The starting design is a 124-residue nanobody (VHH) with no well-defined position on its target, citrate lyase holo-[acyl-carrier protein] synthase from Lactobacillales. Every structure and change in binding described here is a prediction, and none is a measurement.

Target: MYKRVFDGATVDLTDMLEAREKRSLRQQQLFAQFPHGTLLCATLNIPGPIKRSETLRLIFDQVMDEVLAQLDGEKILFQKQLDQKTGIEFYLMTLEKASTVKQKMMAIEQTQSIGRLFDLDVLVMANGHMKGLSRRELGLPTRRCLICEADAKECGRSRKHSVEEMQIKIVELIKEFMKEDEYGENPNN

Starting design: QVQLVESGGSLVQPGGSLRLSCAASGRILSKFGMGWFRQAPGKEREFVAAISADGSSTNYADSAKGRFTLSRDNTKNTVYLQMNSLKPDDTAVYYCAATRNYDVETSASRYSYWGQGTQVTVSS

Folding the sequences together gives this model.
Amino acid sequence: MYKRVFDGATVDLTDMLEAREKRSLRQQQLFAQFPHGTLLCATLNIPGPIKRSETLRLIFDQVMDEVLAQLDGEKILFQKQLDQKTGIEFYLMTLEKASTVKQKMMAIEQTQSIGRLFDLDVLVMANGHMKGLSRRELGLPTRRCLICEADAKECGRSRKHSVEEMQIKIVELIKEFMKEDEYGENPNN
Amino acid sequence: QVQLVESGGSLVQPGGSLRLSCAASGRILSKFGMGWFRQAPGKEREFVAAISADGSSTNYADSAKGRFTLSRDNTKNTVYLQMNSLKPDDTAVYYCAATRNYDVETSASRYSYWGQGTQVTVSS
Repeated sequence: MYKRVFDGATVDLTDMLEAREKRSLRQQQLFAQFPHGTLLCATLNIPGPIKRSETLRLIFDQVMDEVLAQLDGEKILFQKQLDQKTGIEFYLMTLEKASTVKQKMMAIEQTQSIGRLFDLDVLVMANGHMKGLSRRELGLPTRRCLICEADAKECGRSRKHSVEEMQIKIVELIKEFMKEDEYGENPNN
Repeated sequence: QVQLVESGGSLVQPGGSLRLSCAASGRILSKFGMGWFRQAPGKEREFVAAISADGSSTNYADSAKGRFTLSRDNTKNTVYLQMNSLKPDDTAVYYCAATRNYDVETSASRYSYWGQGTQVTVSS
């Protein structure tokens, strides 16, 4: 299982910085086309130099199925998935209210075993600027570390857990979600 | 979830025509790009045709150009592959697939939902 989850191409800091800049530009372009919409930008939080694999794509797709199930399909204006070595990104523009979308996305992040691996970011255009809805602005709990009960941002800043330690936890969460035993059947088969 | 069901696969003589259908349940296909892939025994799955969510753009594999036409009817939540001038080399299981991308995608790895396939056999 570990080798299947982390068997993709390696990426470096330059790759990731470029991906982040392109993501911001895509978000701006979407708001130029849909200035009054609510934007969902979905990514995986994967530590280490391998951000994409077939196993991670299958996990991503299954969580996006839940995302689409929670949203009003009649209000979806645009959707696109980018499958890149720097990670998979999903973009969706909807007419649903941003606060409602944010609450639905938080529920997914909290209730599925692998939902904790996702950033389901909800953005709007406010006063000419892109603005992300925060959990604190909605009076909602902050993210928790995958390994301990500490706040995820505080835990990450302290570098309390090694990349390998976090990767092992991620594999455990994926196993639980897919209910794959140690005989390791390929989910694609 | 999106469930895709292909139909229309049959035995046909060379030079004949078939129309494959792919019906979806669960979700509205109008928000999805759609594609057809095929796989002959002992061969890898290959791209055949793809159409954008709004039907405005299509792409065809070289083996399909001029003979196959992909269309969609979003009111029936269905896509169609019209296959004309069929050849024995077209014998395969044909799979319908859907992607979250609104636009045309030609790589199987970009498709998240797959049907179980329908058999097309072209023989004299």

Residues are numbered sequentially along each chain, without an antibody numbering scheme. Each trial mutates the best design so far, called the parent, and is judged against it.

Arg100Pro, in the binder's CDR3 loop, yields a design predicted to grip the target less firmly than the parent. Proline removes a positive charge and restricts the backbone, but neither design has a reliable pose, so no contact explains the decline. The starting design remains the parent.

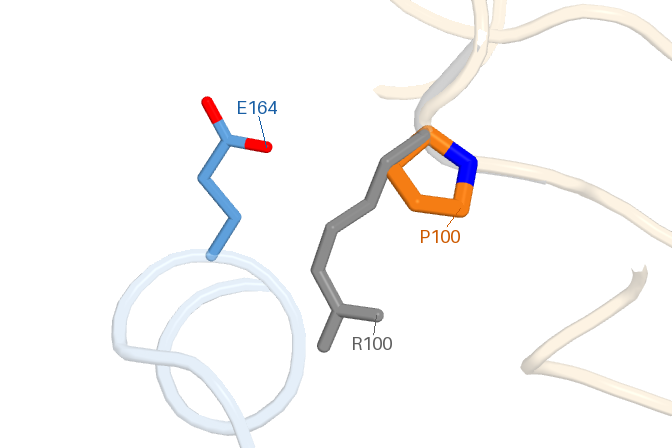
Arg100Pro near target Glu164, with the old side chain gray, the new one orange and the target's residues blue. Dashes in these pictures mark polar contacts in a single prediction; the description keeps to bonds found in a majority of the models.

With Arg27Lys + Tyr111Leu, in CDR1 and CDR3 respectively, the modelled association seems to deteriorate. One mutation keeps a positive charge on a different group, and the other exchanges an aromatic ring for a smaller aliphatic side chain. The binder's placement is still uncertain, and the pair is dropped.

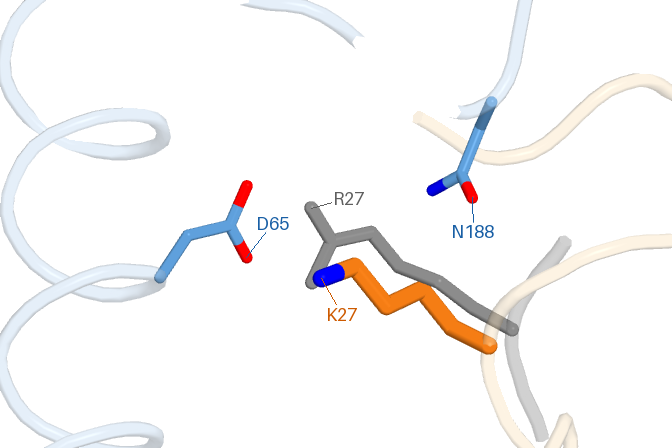
Arg27Lys with target Asp65 and Asn188.

Predicted binding after Asn101Asp + Tyr113Phe, both in CDR3, is weaker. The shapes hardly change: an amide becomes a carboxylate and a ring loses its hydroxyl. There is again no dependable interface from which to read a cause, and the parent stands.

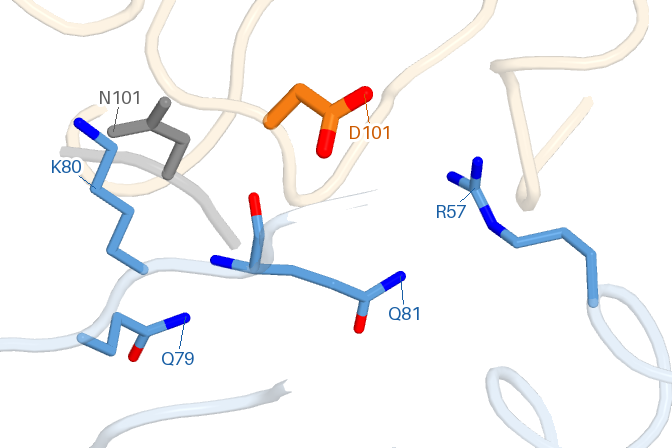
Asn101Asp with target Arg57, Gln79, Lys80 and Gln81.

Arg100Phe + Asn101Ser: computed binding improves over the parent, and a defined pose appears. Binder Phe100 lies against Asp61, Met64, Asp65 and Leu68 on a target helix, and against Gln81 and Phe90 on the target's strands. Binder Ser101 only grazes Gln81. A neutral aromatic ring plausibly suits the nonpolar surface of Met64, Leu68 and Phe90 better than a charged arginine, although the two mutations are not tested separately. Both are carried forward.

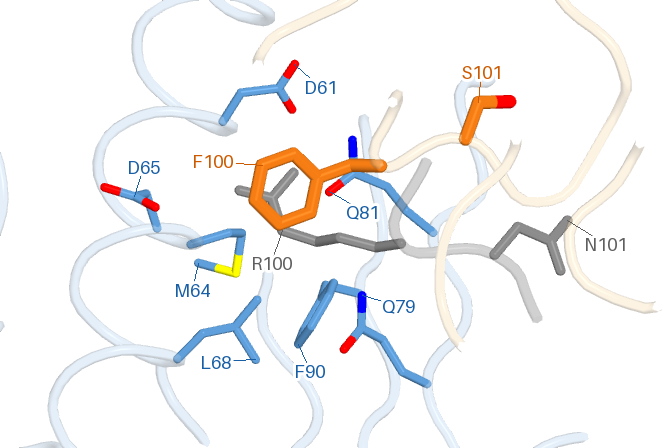
Arg100Phe + Asn101Ser among target Asp61, Met64, Asp65, Leu68, Gln79, Gln81 and Phe90.

Computed for Lys31Val, in CDR1: much weaker binding. In the parent, this lysine rests against target Gln79, whereas the valine variant has no settled pose. Lysine offers a long, flexible hydrocarbon stem as well as a charge, and a short, branched valine may be unable to reach the same surface. Lys31 stays.

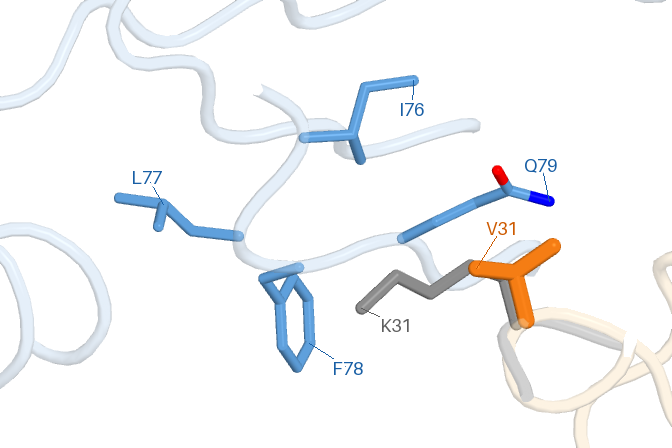
Lys31Val beside target Ile76, Leu77, Phe78 and Gln79.

Binding after Lys31Val + Val104Pro is expected to be far worse than that of the parent. The lysine that meets target Gln79 is again removed, while binder Val104, in CDR3, has no persistent target contact to lose. The pose becomes uncertain. Since Lys31Val alone does similar damage, the trial shows only that the proline does not rescue it, and neither is kept.

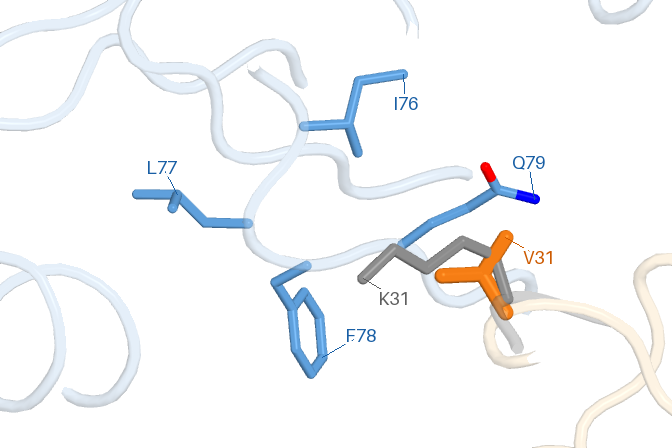
The Lys31Val mutation of this pair, with target Ile76, Leu77, Phe78 and Gln79.

Tyr113Leu yields a binder predicted to hold the target far less firmly. The parent's Tyr113 lies against target Asp65 and forms a hydrogen bond with it. Leucine has neither the hydroxyl to donate to a carboxylate nor the reach of the ring, which may be why the variant loses its defined placement. The tyrosine is retained.

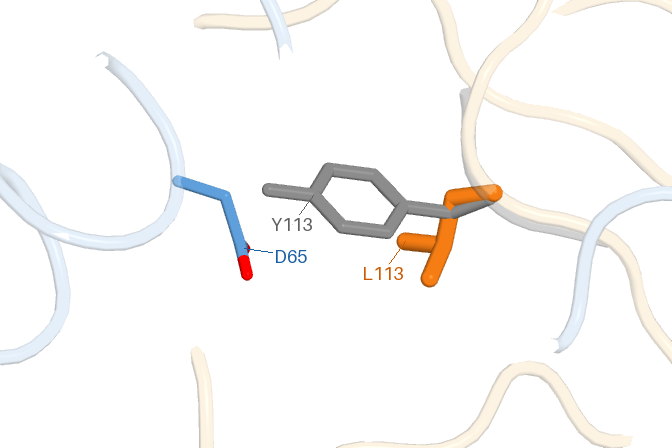
Tyr113Leu opposite target Asp65.

With Tyr102Phe + Ser112Gln, both in CDR3, the computed association improves greatly, and the pose shifts. Where binder Tyr102 touched target Lys80, Phe102 lies along target Leu77, Phe78 and Gln79 and makes a backbone-to-backbone hydrogen bond with Gln79. Losing the hydroxyl plausibly suits this more hydrophobic stretch of strand. Binder position 112 trades a hydrogen bond to target Asp61 for packing against it.

Other contacts move too. Binder Ile28 now meets target Glu74, binder Ser101 meets target Lys80, and the backbone of binder Phe100 hydrogen-bonds to Gln79. Binder Lys31 gives up its packing against Gln79, and binder Arg110 is no longer close to the like charges of target Arg52 and Arg57. The gain may come from this whole rearrangement and cannot be assigned to either mutation. The double mutant becomes the parent.

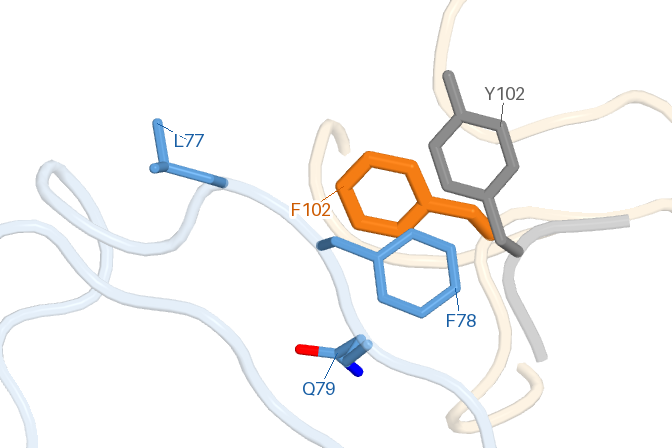
Tyr102Phe along target Leu77, Phe78 and Gln79.

Modelled binding after Phe100Ile + Tyr113Gly is weaker. The pair removes both the ring seated between the target's helix and strands and the tyrosine bonded to target Asp65. The binder adopts a different pose, in which Ile100 contacts target Met16 and Arg20, with a hydrogen bond from its backbone to Arg20, and Gly113 merely brushes target Leu13. This suggests that the two aromatic residues help specify the site. The parent is unchanged.

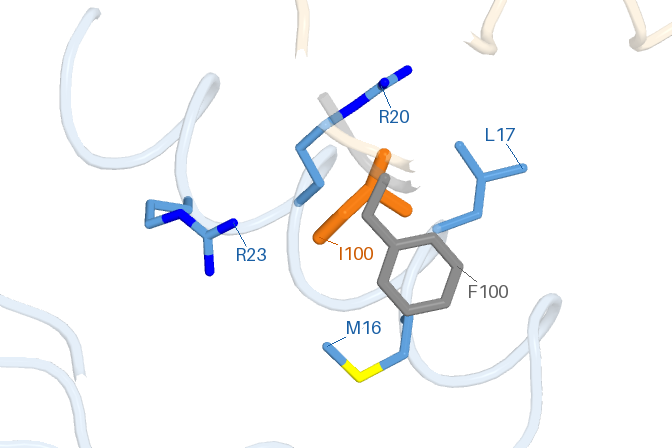
Phe100Ile with target Met16, Leu17, Arg20 and Arg23.

Computed for Asp103Glu + Tyr113Asn, both in CDR3: much weaker binding, with no reliable pose. In the parent, binder Asp103 forms a salt bridge with target Lys80. Glutamate keeps the charge but sets it one methylene farther out, while asparagine is probably too short to replace tyrosine at target Asp65. Either could be responsible, and both are discarded.

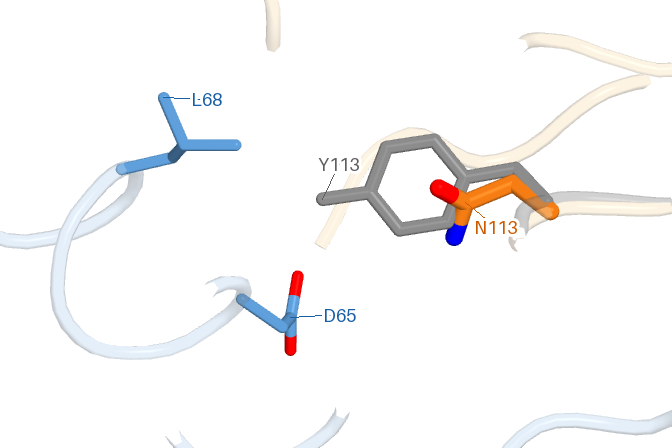
Tyr113Asn near target Asp65 and Leu68.

Binding after Phe102Ile is predicted to be far worse than that of the parent. Isoleucine preserves the backbone hydrogen bond with target Gln79 and still touches target Phe78, but no longer packs against Leu77 or Gln79. Hydrophobicity alone is apparently insufficient here: a side chain that branches next to the backbone may cover too little of the strand. The mutation is set aside.

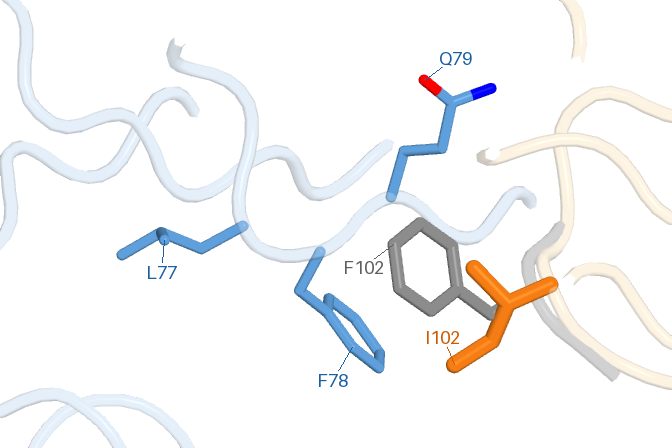
Phe102Ile beside target Leu77, Phe78 and Gln79.

Asp103Gly yields a binder expected to grip much less firmly. The salt bridge to target Lys80 disappears, and glycine makes no lasting contact in its place. Nearby interactions rearrange: binder Lys31 loses a hydrogen bond to the backbone of target Ile76 but regains packing against Gln79, the binder's Phe100 backbone bonds to target Gln81 instead of Gln79, and binder Phe102 replaces Ser101 against Lys80. The lost charge pair is the likeliest cause, perhaps compounded by a more flexible loop. Asp103 stays.

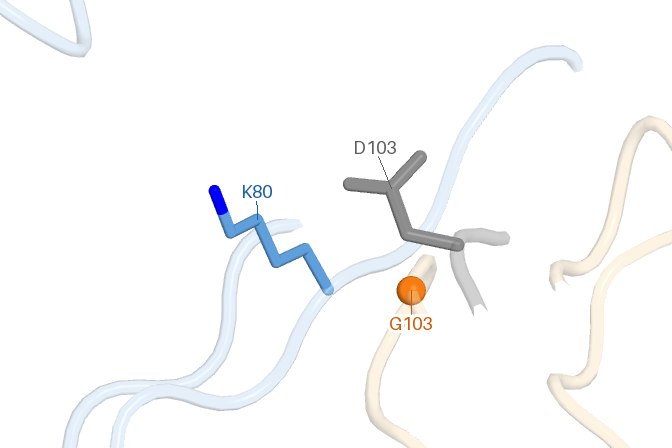
Asp103Gly next to target Lys80.

With Arg27Tyr + Tyr113Met, the predicted association deteriorates sharply, and the pose is no longer defined. The parent's Arg27 forms a salt bridge with target Asp65 and lies across target Leu68 and Ala69. Tyrosine cannot supply that charge, and methionine cannot donate the hydrogen bond made by binder Tyr113. Asp65 thus loses both of these polar partners, a plausible cause that leaves their shares unresolved. The parent is kept.

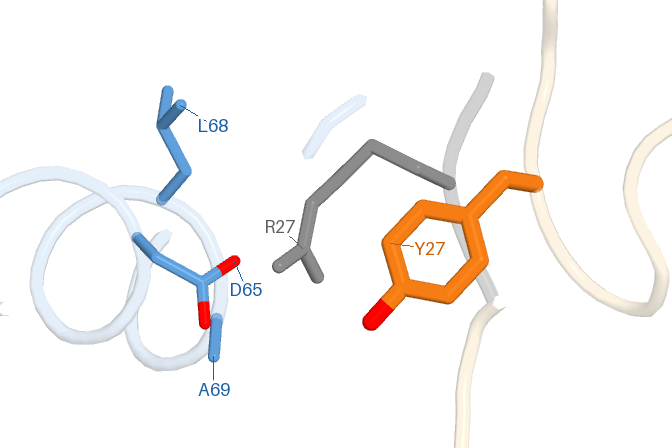
Arg27Tyr with target Asp65, Leu68 and Ala69.

Computed binding after Phe102Met is stronger. Methionine keeps the packing against target Phe78 and Gln79 and the backbone hydrogen bond with Gln79. Contact with target Leu77 is lost, as is a hydrogen bond from the backbone of binder Lys31 to Gln79, so the contacts alone do not explain the gain. A flexible, unbranched chain may fit the strand more comfortably than a ring, while retaining the Gln79 packing that isoleucine lacks. This variant becomes the parent.

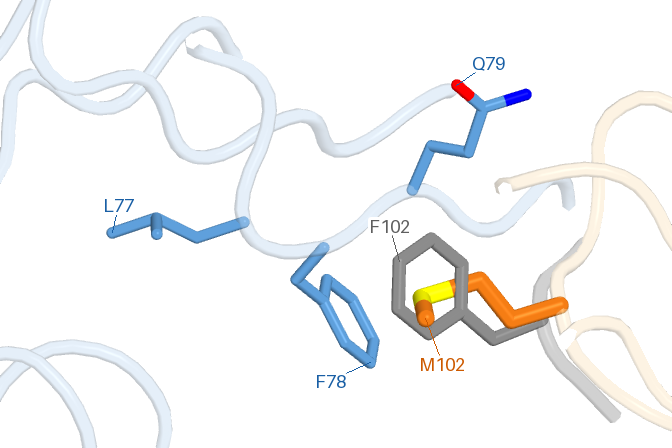
Phe102Met beside target Leu77, Phe78 and Gln79.

Phe100Leu + Ser101Lys: modelled binding falls far below that of the parent, and no clear pose remains. Leucine offers less surface than the ring to the patch around target Met64, Leu68 and Phe90. Binder Ser101 sits against target Lys80 and hydrogen-bonds to the backbone of target Gln81, so a lysine there would bring bulk and a positive charge beside another lysine. Either effect could matter, and neither mutation is adopted.

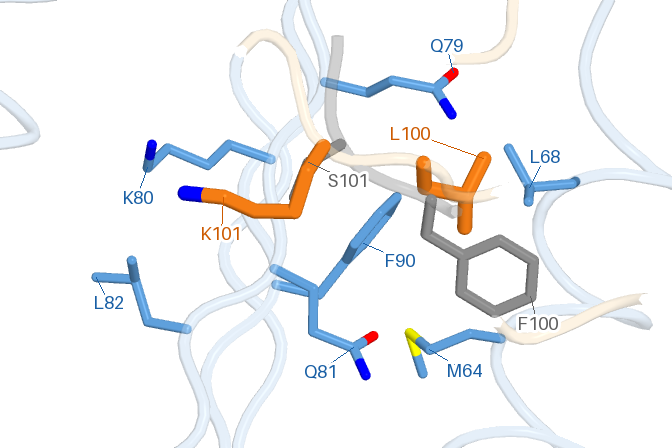
Phe100Leu + Ser101Lys among target Met64, Leu68, Gln79, Lys80, Gln81, Leu82 and Phe90.

Computed for Arg27Lys alone: weaker binding. Although the charge is conserved, the salt bridge with target Asp65 is lost, and lysine only skims Asp65, Leu68 and Ala69. The backbone of binder Lys31 regains its hydrogen bond to target Gln79, apparently without making up the difference. Arginine's longer reach and flat guanidinium group probably let it pair with the carboxylate while lying along the helix. Arg27 is retained.

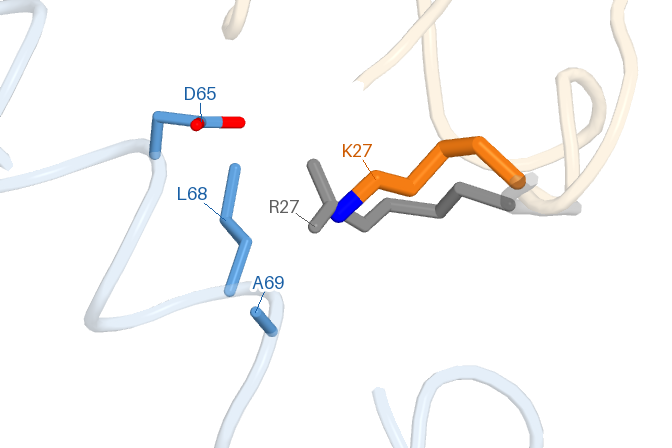
Arg27Lys with target Asp65, Leu68 and Ala69.

The best design overall carries Arg100Phe + Asn101Ser + Tyr102Met + Ser112Gln. It has a confidently modelled interface and is predicted to bind far better than the starting design.

Final design: QVQLVESGGSLVQPGGSLRLSCAASGRILSKFGMGWFRQAPGKEREFVAAISADGSSTNYADSAKGRFTLSRDNTKNTVYLQMNSLKPDDTAVYYCAATFSMDVETSASRYQYWGQGTQVTVSS

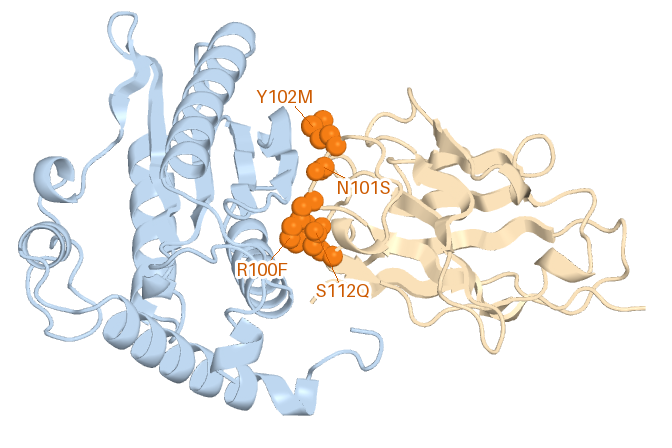
The whole final complex, with the target pale blue, the binder pale orange and the side chains that differ from the start as orange spheres.

The predictions favor a binder that spans the target's helix from Asp61 to Ala69 and its strand from Leu77 to Asp83, with a phenylalanine at binder position 100 seated between them against target Met64, Leu68 and Phe90. On the helix side, they favor binder Arg27 and Tyr113, which give target Asp65 a salt bridge and a hydrogen bond, with binder Gln112 against target Asp61. On the strand side, they favor a small hydrogen-bonding serine at binder position 101, a long nonpolar side chain at 102, preferably methionine, with its backbone bonded to target Gln79, and an aspartate at 103 facing target Lys80. Binder Lys31 covers target Ile76 and Gln79, while binder Phe32 and Arg110, neither tested by mutation, add further packing.

The predictions disfavor short, branched replacements at binder positions 31 and 102, removal of the acid at 103, loss of the tyrosine at 113, and even the conservative change to lysine at 27. Aliphatic residues at 100 and lysine at 101 also look unfavorable, though that evidence comes only from paired mutations. Across this site, matching charge or hydrophobicity seems to be enough only when the side chain also has the reach and shape to meet its partner.